Scientist: The target is a thioesterase domain-containing protein from Alphaproteobacteria: MTRNVDLDQARAAFTRAAAGEREVFGDFFLTRLFGFDITFPAEACEVAFEVQDFMFNPQGTLHGGVLATALDISMGHLIHRHAGPGTTLEMKVQYLAPARSGRVTCHAEALRRGGTWFLRAEARNEGGHLLAYATSTWKLLKTAAQASPKETPA

The starting design is a 66-residue minibinder: SLEEAVEEIGKDIFKAAIETGDINLALMKFFTLASQVAYGNKKLKKLLKKIFDKGVDEFRKKYEKN

This is the structural model for those sequences.
Amino acid sequence: MTRNVDLDQARAAFTRAAAGEREVFGDFFLTRLFGFDITFPAEACEVAFEVQDFMFNPQGTLHGGVLATALDISMGHLIHRHAGPGTTLEMKVQYLAPARSGRVTCHAEALRRGGTWFLRAEARNEGGHLLAYATSTWKLLKTAAQASPKETPA
Amino acid sequence: SLEEAVEEIGKDIFKAAIETGDINLALMKFFTLASQVAYGNKKLKKLLKKIFDKGVDEFRKKYEKN
């Protein structure tokens, strides 16, 4: 038996996600679905959102997959802002505390930049309590606009 | 077709929710499905919304109806 799921909020979230006319950095299906607010303080990237009960795992806490998504987006958008799009080669997440409500902020910083980027991100609740810690490795993608004819990787 | 597969999978997800009463599992499965297929495809987004709304409405009728 599912308790305490606000189906009107779940419907509103899905309606918002589906209504987007374009899928671009900063504004795509998942950011609209989860209500991710993306900002760029200083040299960092932050993704913040309100925990909603449709995001819960069976234990009634914020699903680790939602949290991992927010962490990944914070790191990917940091790279995009400074260097263009990249792709995740690997990400590791340590889940340190549960969340059941309130606002969560993921804060991403670069550890090393280059053709390969190494990043970290931390998810914290409103009180500053560490919920999750992530590291990741990313490879930059070349855009078609900057590529010489036929010299791009296969 | 992909549209037929999406419709069949989506309906089965909510059918399971109605049988078990577990809407959270259905929501996570459906959101996963949607995130995999919706990027860049307005027709699929419309189809997904139709399936979602119908599934939630049917669930509410069984478990939240007064």

Where do they meet?

Colleague: The binder's second and third helices cover a hydrophobic patch that includes the target's Leu7, Phe14, Phe29, Leu33 and Phe54. Beside it, binder Asp53 and Asp57 form salt bridges with target Arg11. All structures and binding effects here are computed estimates, untested by experiment.

Scientist: In the first trial, is the binder improved by Ala34 to Ser and Lys49 to Leu?

Colleague: It appears not; predicted binding is about the same, so the starting design remains the incumbent. On helix 2, Ser34 rests against target Phe14 and Phe29 as alanine did. On helix 3, Leu49 keeps lysine's contact with that same Phe14.

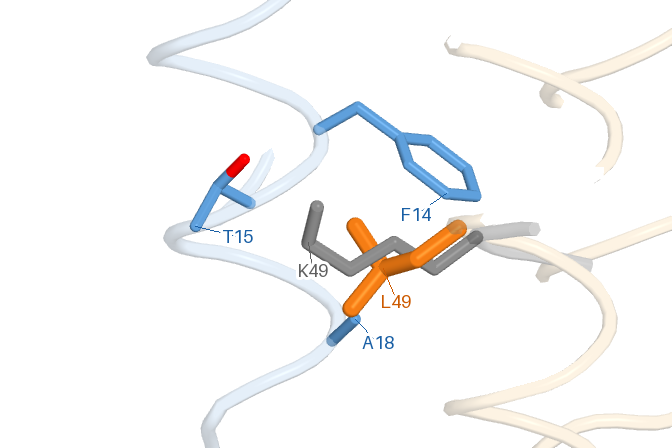
Binder Lys49 to Leu is shown with the old side chain gray, the new one orange, and target Phe14, Thr15 and Ala18 blue. Throughout, dashed lines are the polar contacts of just the one model drawn; the text counts only contacts that most of the models share.

Scientist: Do Asn24 to His, Tyr39 to Asp and Val56 to Leu make a better or a worse binder?

Colleague: A far better one, by prediction, and it becomes the incumbent. On helix 2, Asn24 hydrogen-bonds to the backbone of target Asp53, whereas His24 bonds to the backbone of target Arg3 and Phe56 and lies against Asn57 and Pro58. Asp39 gives up tyrosine's contact with target Phe28, and Leu56 on helix 3 trades target Leu7 for Arg11. A ring that both packs and hydrogen-bonds may suit the target's loop, but the three mutations share the credit.

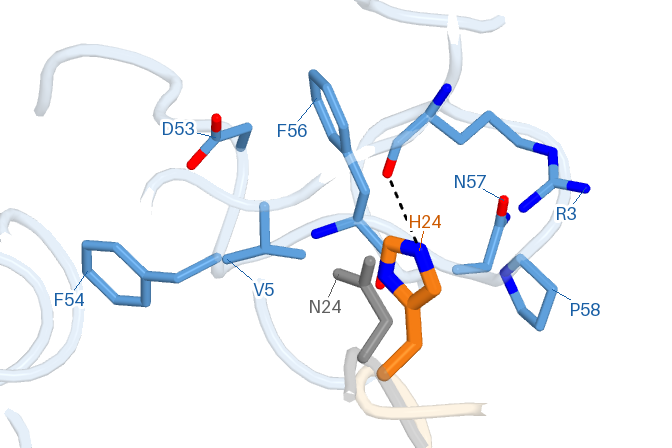
Binder Asn24 to His is shown with target Arg3, Asp53, Phe56, Asn57 and Pro58.

Scientist: Is Ile23 to Arg likely to harm binding?

Colleague: Yes, the predicted harm is large. Ile23 on helix 2 touches target Val5, while the arginine variant cannot be placed reliably. A long, charged side chain probably fits this hydrophobic spot poorly.

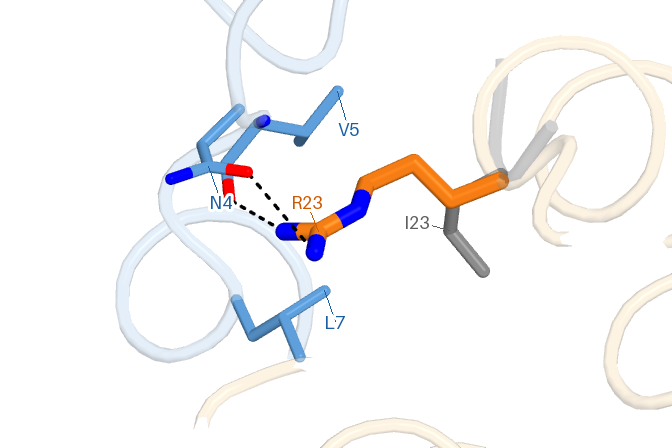
Binder Ile23 to Arg appears beside target Asn4, Val5 and Leu7.

Scientist: Would ordering Leu48 to Pro with Glu64 to Met give me a better binder?

Colleague: Yes, it is expected to, and both carry forward. Pro48 on helix 3 still touches target Phe14, and Met64, in a loop, still touches target Leu7, which binder Ile23 now also reaches. Methionine may suit that leucine better than glutamate does, while proline usually strains a helix, but their effects are not separated.

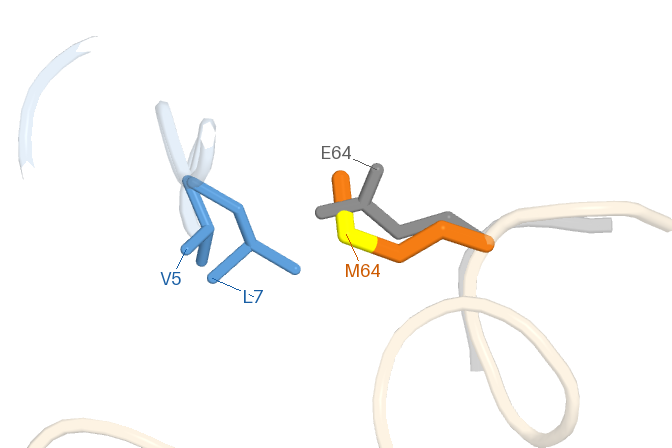
Binder Glu64 to Met is drawn with target Val5 and Leu7.

Scientist: Would a variant with Ile23 to Phe, Ser35 to Trp and Lys45 to Ser bind less well than the incumbent?

Colleague: Yes, far less well in the prediction, with no dependable binding position. In the incumbent, Ile23 meets target Val5 and Leu7, Ser35 sits against target Phe29 and Leu30, and Lys45 hydrogen-bonds to the backbone of target Gly20. The large rings may crowd the interface, and serine may be too short for that bond.

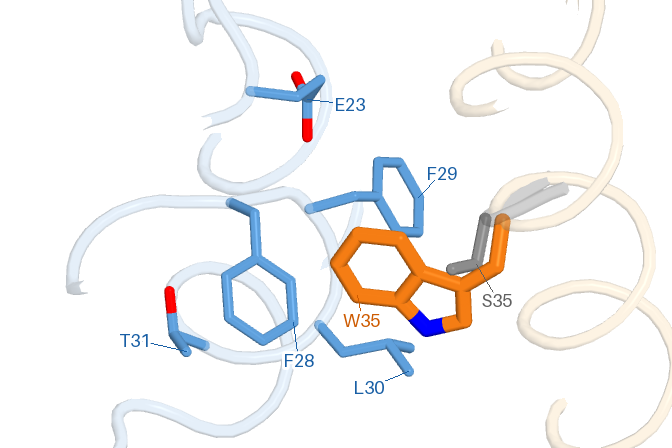
Binder Ser35 to Trp is laid onto the incumbent's pose near target Phe28, Phe29 and Leu30.

Scientist: Is the binder improved by Asp22 to Leu, Phe52 to Ala and Asp53 to Ala?

Colleague: It appears not; predicted binding worsens greatly, and the complex becomes uncertain. Loop residue Asp22 only grazes the target, but on helix 3, Phe52 covers target Ala10 and Phe14 and Asp53 pairs with target Arg11. Alanines remove both ring and charge, and either loss could matter.

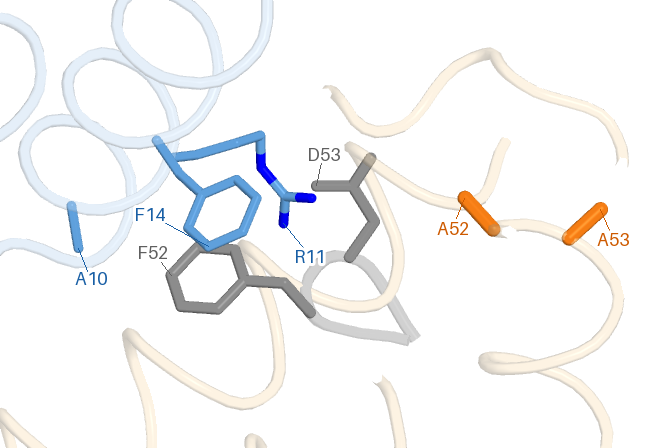
Binder Phe52 to Ala and Asp53 to Ala are overlaid on the incumbent's pose with target Ala10, Arg11 and Phe14.

Scientist: Do Phe31 to Ile, Ser35 to Val and Ala38 to Tyr leave the binder better or worse?

Colleague: Far worse, as modelled. All lie on helix 2. Phe31 nestles among target Phe14, Leu33, Phe34 and Phe54, of which isoleucine reaches only Leu33 and Phe34. Val35 keeps serine's neighbours, and Tyr38 adds target Ala18. Thinner packing at position 31 is a plausible cause.

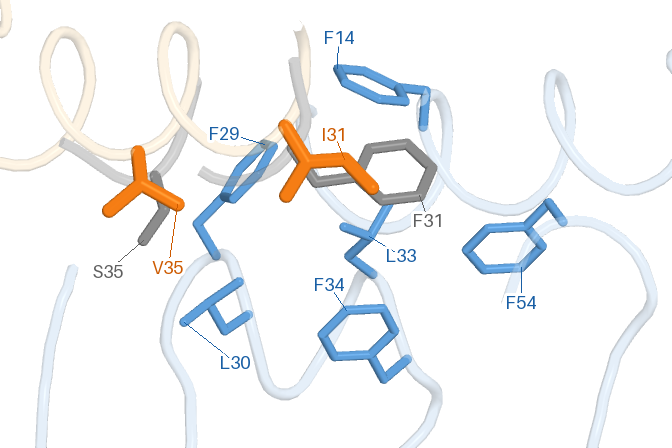
Binder Phe31 to Ile and Ser35 to Val appear with target Phe14, Phe29, Leu30, Leu33, Phe34 and Phe54.

Scientist: Is Phe31 to Ile alone likely to be harmful?

Colleague: Yes, it is enough for a large predicted loss. Here isoleucine keeps target Leu33 and Phe54 but loses Phe14 and Phe34. Being hydrophobic seems insufficient: this pocket appears to need the reach and flat face of the ring.

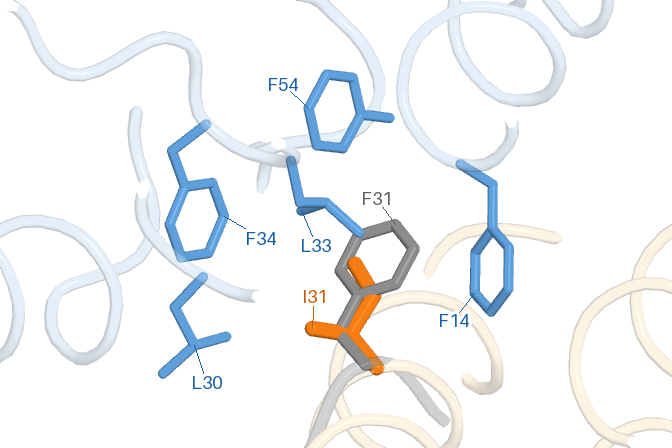
Binder Phe31 to Ile is shown among target Phe14, Leu33, Phe34 and Phe54.

Scientist: Would ordering Met28 to Phe give me a better binder than I have now?

Colleague: Yes, a better one by prediction, and the new incumbent. On helix 2, phenylalanine meets target Phe34, His63, Gly65 and Val66, just as methionine did. The partners alone don't explain the gain, though a rigid ring may fill the space more snugly.

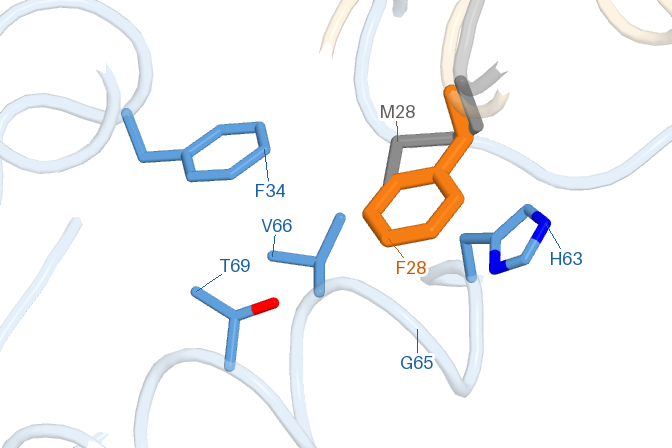
Binder Met28 to Phe is drawn with target Phe34, His63, Gly65 and Val66.

Scientist: Would the Leu25 to Thr and Asp53 to Ser variant bind less well?

Colleague: Yes, its computed binding is far weaker. Leu25 on helix 2 leans on target Pro58, whereas threonine merely brushes target His63. Ser53 hydrogen-bonds to target Arg11 but cannot form a salt bridge. Lost packing, lost charge or both may be responsible.

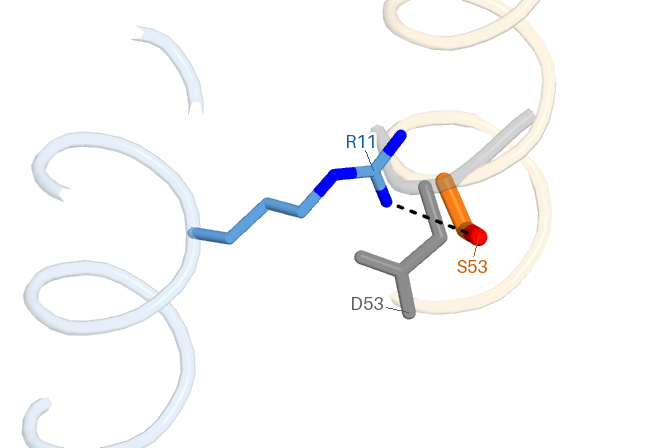
Binder Asp53 to Ser appears with target Arg11.

Scientist: Does His24 to Ile improve the binder?

Colleague: It appears not; predicted binding falls sharply, and no convincing arrangement emerges. In the incumbent, His24 touches target Val5, Phe56, Asn57 and Pro58 and bonds to the backbone of target Asp53. Isoleucine's branched side chain cannot hydrogen-bond, which may make it a poor match for this exposed backbone.

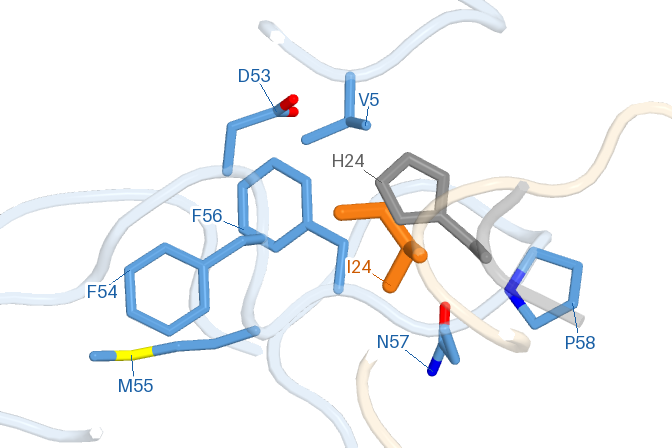
Binder His24 to Ile is laid onto the incumbent's pose beside target Asp53, Phe56, Asn57 and Pro58.

Scientist: Do Ala34 to Ser, Ser35 to Ala and Ala38 to Met make it better or worse?

Colleague: Better, the prediction says, and all three carry forward. Along helix 2, Ser34 retains target Phe14 and Phe29, and Ala35 retains target Leu30. Met38 keeps target Phe29 and exchanges Glu23 for Ala18. Its longer hydrophobic reach may help, but it is not tested alone.

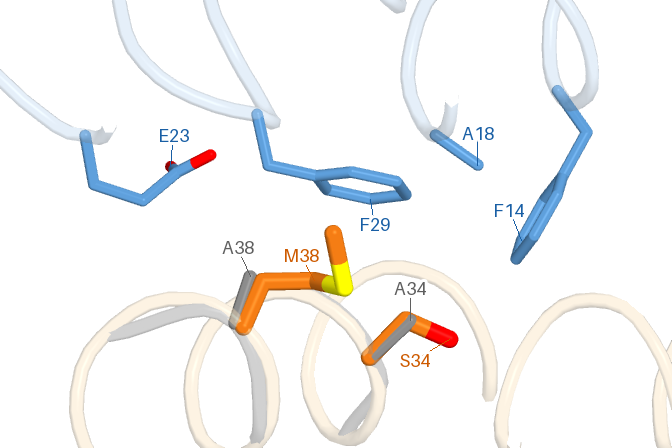
Binder Ala38 to Met and Ala34 to Ser are shown with target Phe14, Ala18, Glu23 and Phe29.

Scientist: Are Val37 to Thr, Pro48 to Leu and Asp53 to Ser likely to hurt binding?

Colleague: Yes, they are predicted to hurt it badly. Position 37 has no lasting target contact either way. Leu48 only skims target Phe14, where proline sat firmly, and Ser53 reduces the salt bridge with target Arg11 to a hydrogen bond. The missing charge is again a suspect.

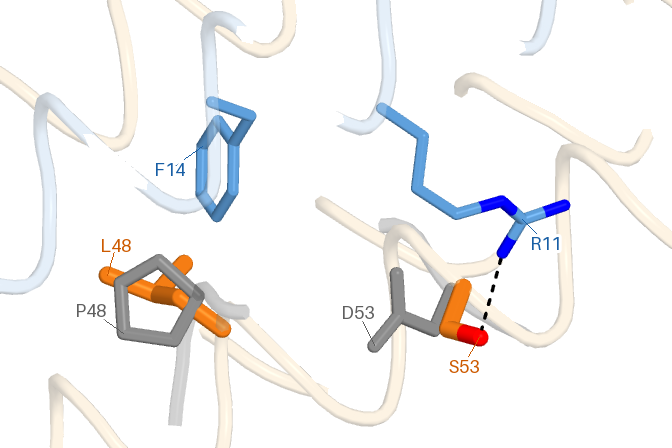
Binder Asp53 to Ser and Pro48 to Leu appear with target Arg11 and Phe14.

Scientist: Would ordering Lys42 to Glu, Leu44 to Val and Asp53 to Ser get me a better binder?

Colleague: No, a far worse one is expected, with no trustworthy placement. Of these residues, only Asp53 consistently engages the target, through Arg11. That points toward the salt bridge, although the mutations at 42 and 44 could disturb the binder's own loop.

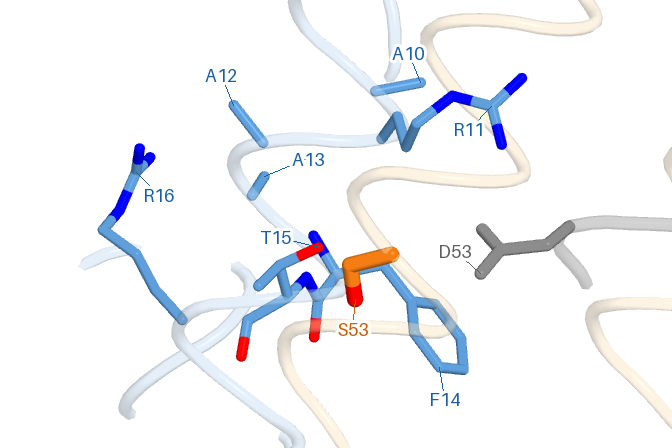
Binder Asp53 to Ser is overlaid on the incumbent's pose along target Ala10 through Arg16.

Scientist: Would Leu27 to Pro, Phe31 to Glu and Asp53 to Asn make it bind less well?

Colleague: Yes, far less well as modelled, and its position is unresolved. The incumbent's Leu27 touches target Phe54 next to the pocket that binder Phe31 fills. Proline could distort helix 2, glutamate would put charge into that pocket, and asparagine lacks the charge to pair with target Arg11.

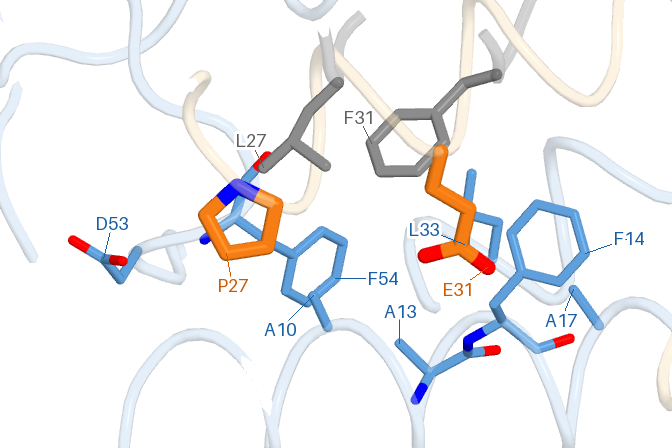
Binder Phe31 to Glu and Leu27 to Pro are laid onto the incumbent's pose with target Phe14, Leu33 and Phe54.

Scientist: Is the binder improved by Lys49 to Leu alone?

Colleague: It appears not; predicted binding worsens. Leucine still lies against target Phe14 and Thr15 but loses lysine's hydrogen bond to Thr15. The starting design lacks that bond, which may be why the same mutation, paired with Ala34 to Ser, makes little difference there.

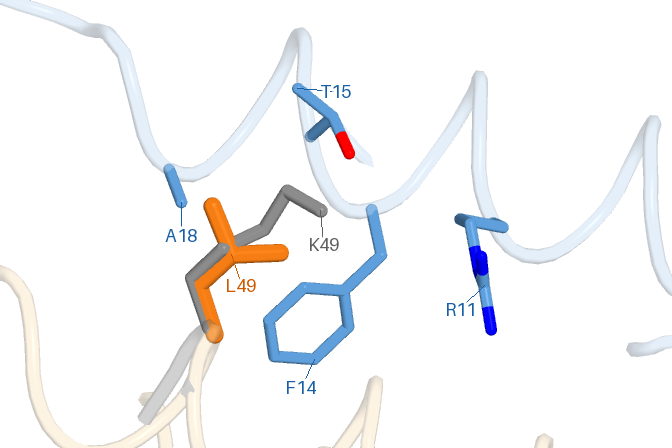
Binder Lys49 to Leu is drawn with target Arg11, Phe14, Thr15 and Ala18.

Scientist: On the present incumbent, do Leu25 to Thr and Asp53 to Ser give a better or a worse binder?

Colleague: A far worse one is again predicted, this time without a reliable complex. The pair replaces the leucine against target Pro58 and the charge facing target Arg11, so their shares remain unknown.

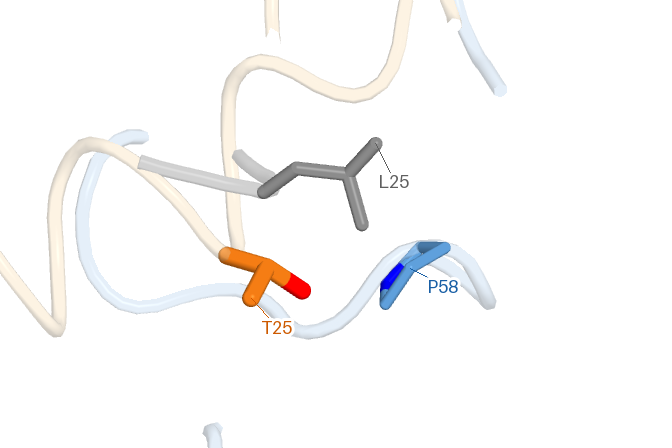
Binder Leu25 to Thr appears beside target Pro58.

Scientist: Which design comes out best overall?

Colleague: The one carrying Asn24 to His, Met28 to Phe, Ala34 to Ser, Ser35 to Ala, Ala38 to Met, Tyr39 to Asp, Leu48 to Pro, Val56 to Leu and Glu64 to Met. It has a confidently modelled interface and is predicted to bind far better than the start: SLEEAVEEIGKDIFKAAIETGDIHLALFKFFTLSAQVMDGNKKLKKLPKKIFDKGLDEFRKKYMKN

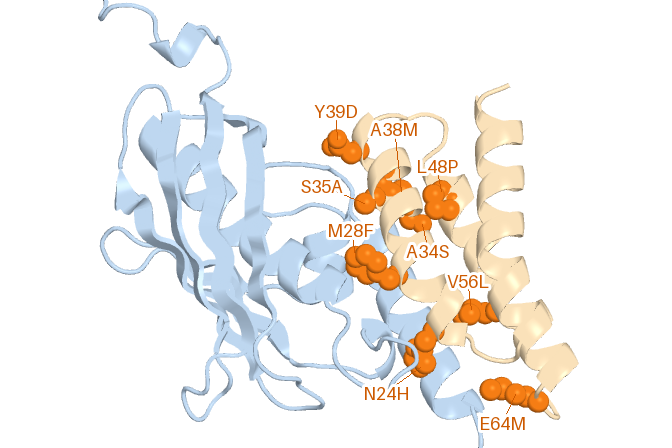
The whole complex shows the target in pale blue and the binder in pale orange, with side chains that differ from the start as orange spheres.

Scientist: What does this target want from a binder?

Colleague: On helix 2, the predictions favor aromatic rings: Phe31 among target Phe14, Leu33, Phe34 and Phe54, and Phe28 by target His63 and Val66. They also favor a polar ring, His24, against the target's Phe56 to Pro58 loop, and aliphatic Ile23 by target Leu7. On helix 3, they favor Lys49 hydrogen-bonding to target Thr15. Single mutations support each of these.

Combined mutations suggest, less surely, keeping the binder's acidic Asp53 opposite target Arg11, hydrophobic Leu25, Leu27 and Phe52, a small residue at 35, and methionines at 38 and 64. The predictions argue against putting charge into hydrophobic sites, shrinking the buried rings, neutralizing position 53, or trading an established hydrogen bond for a purely hydrophobic side chain.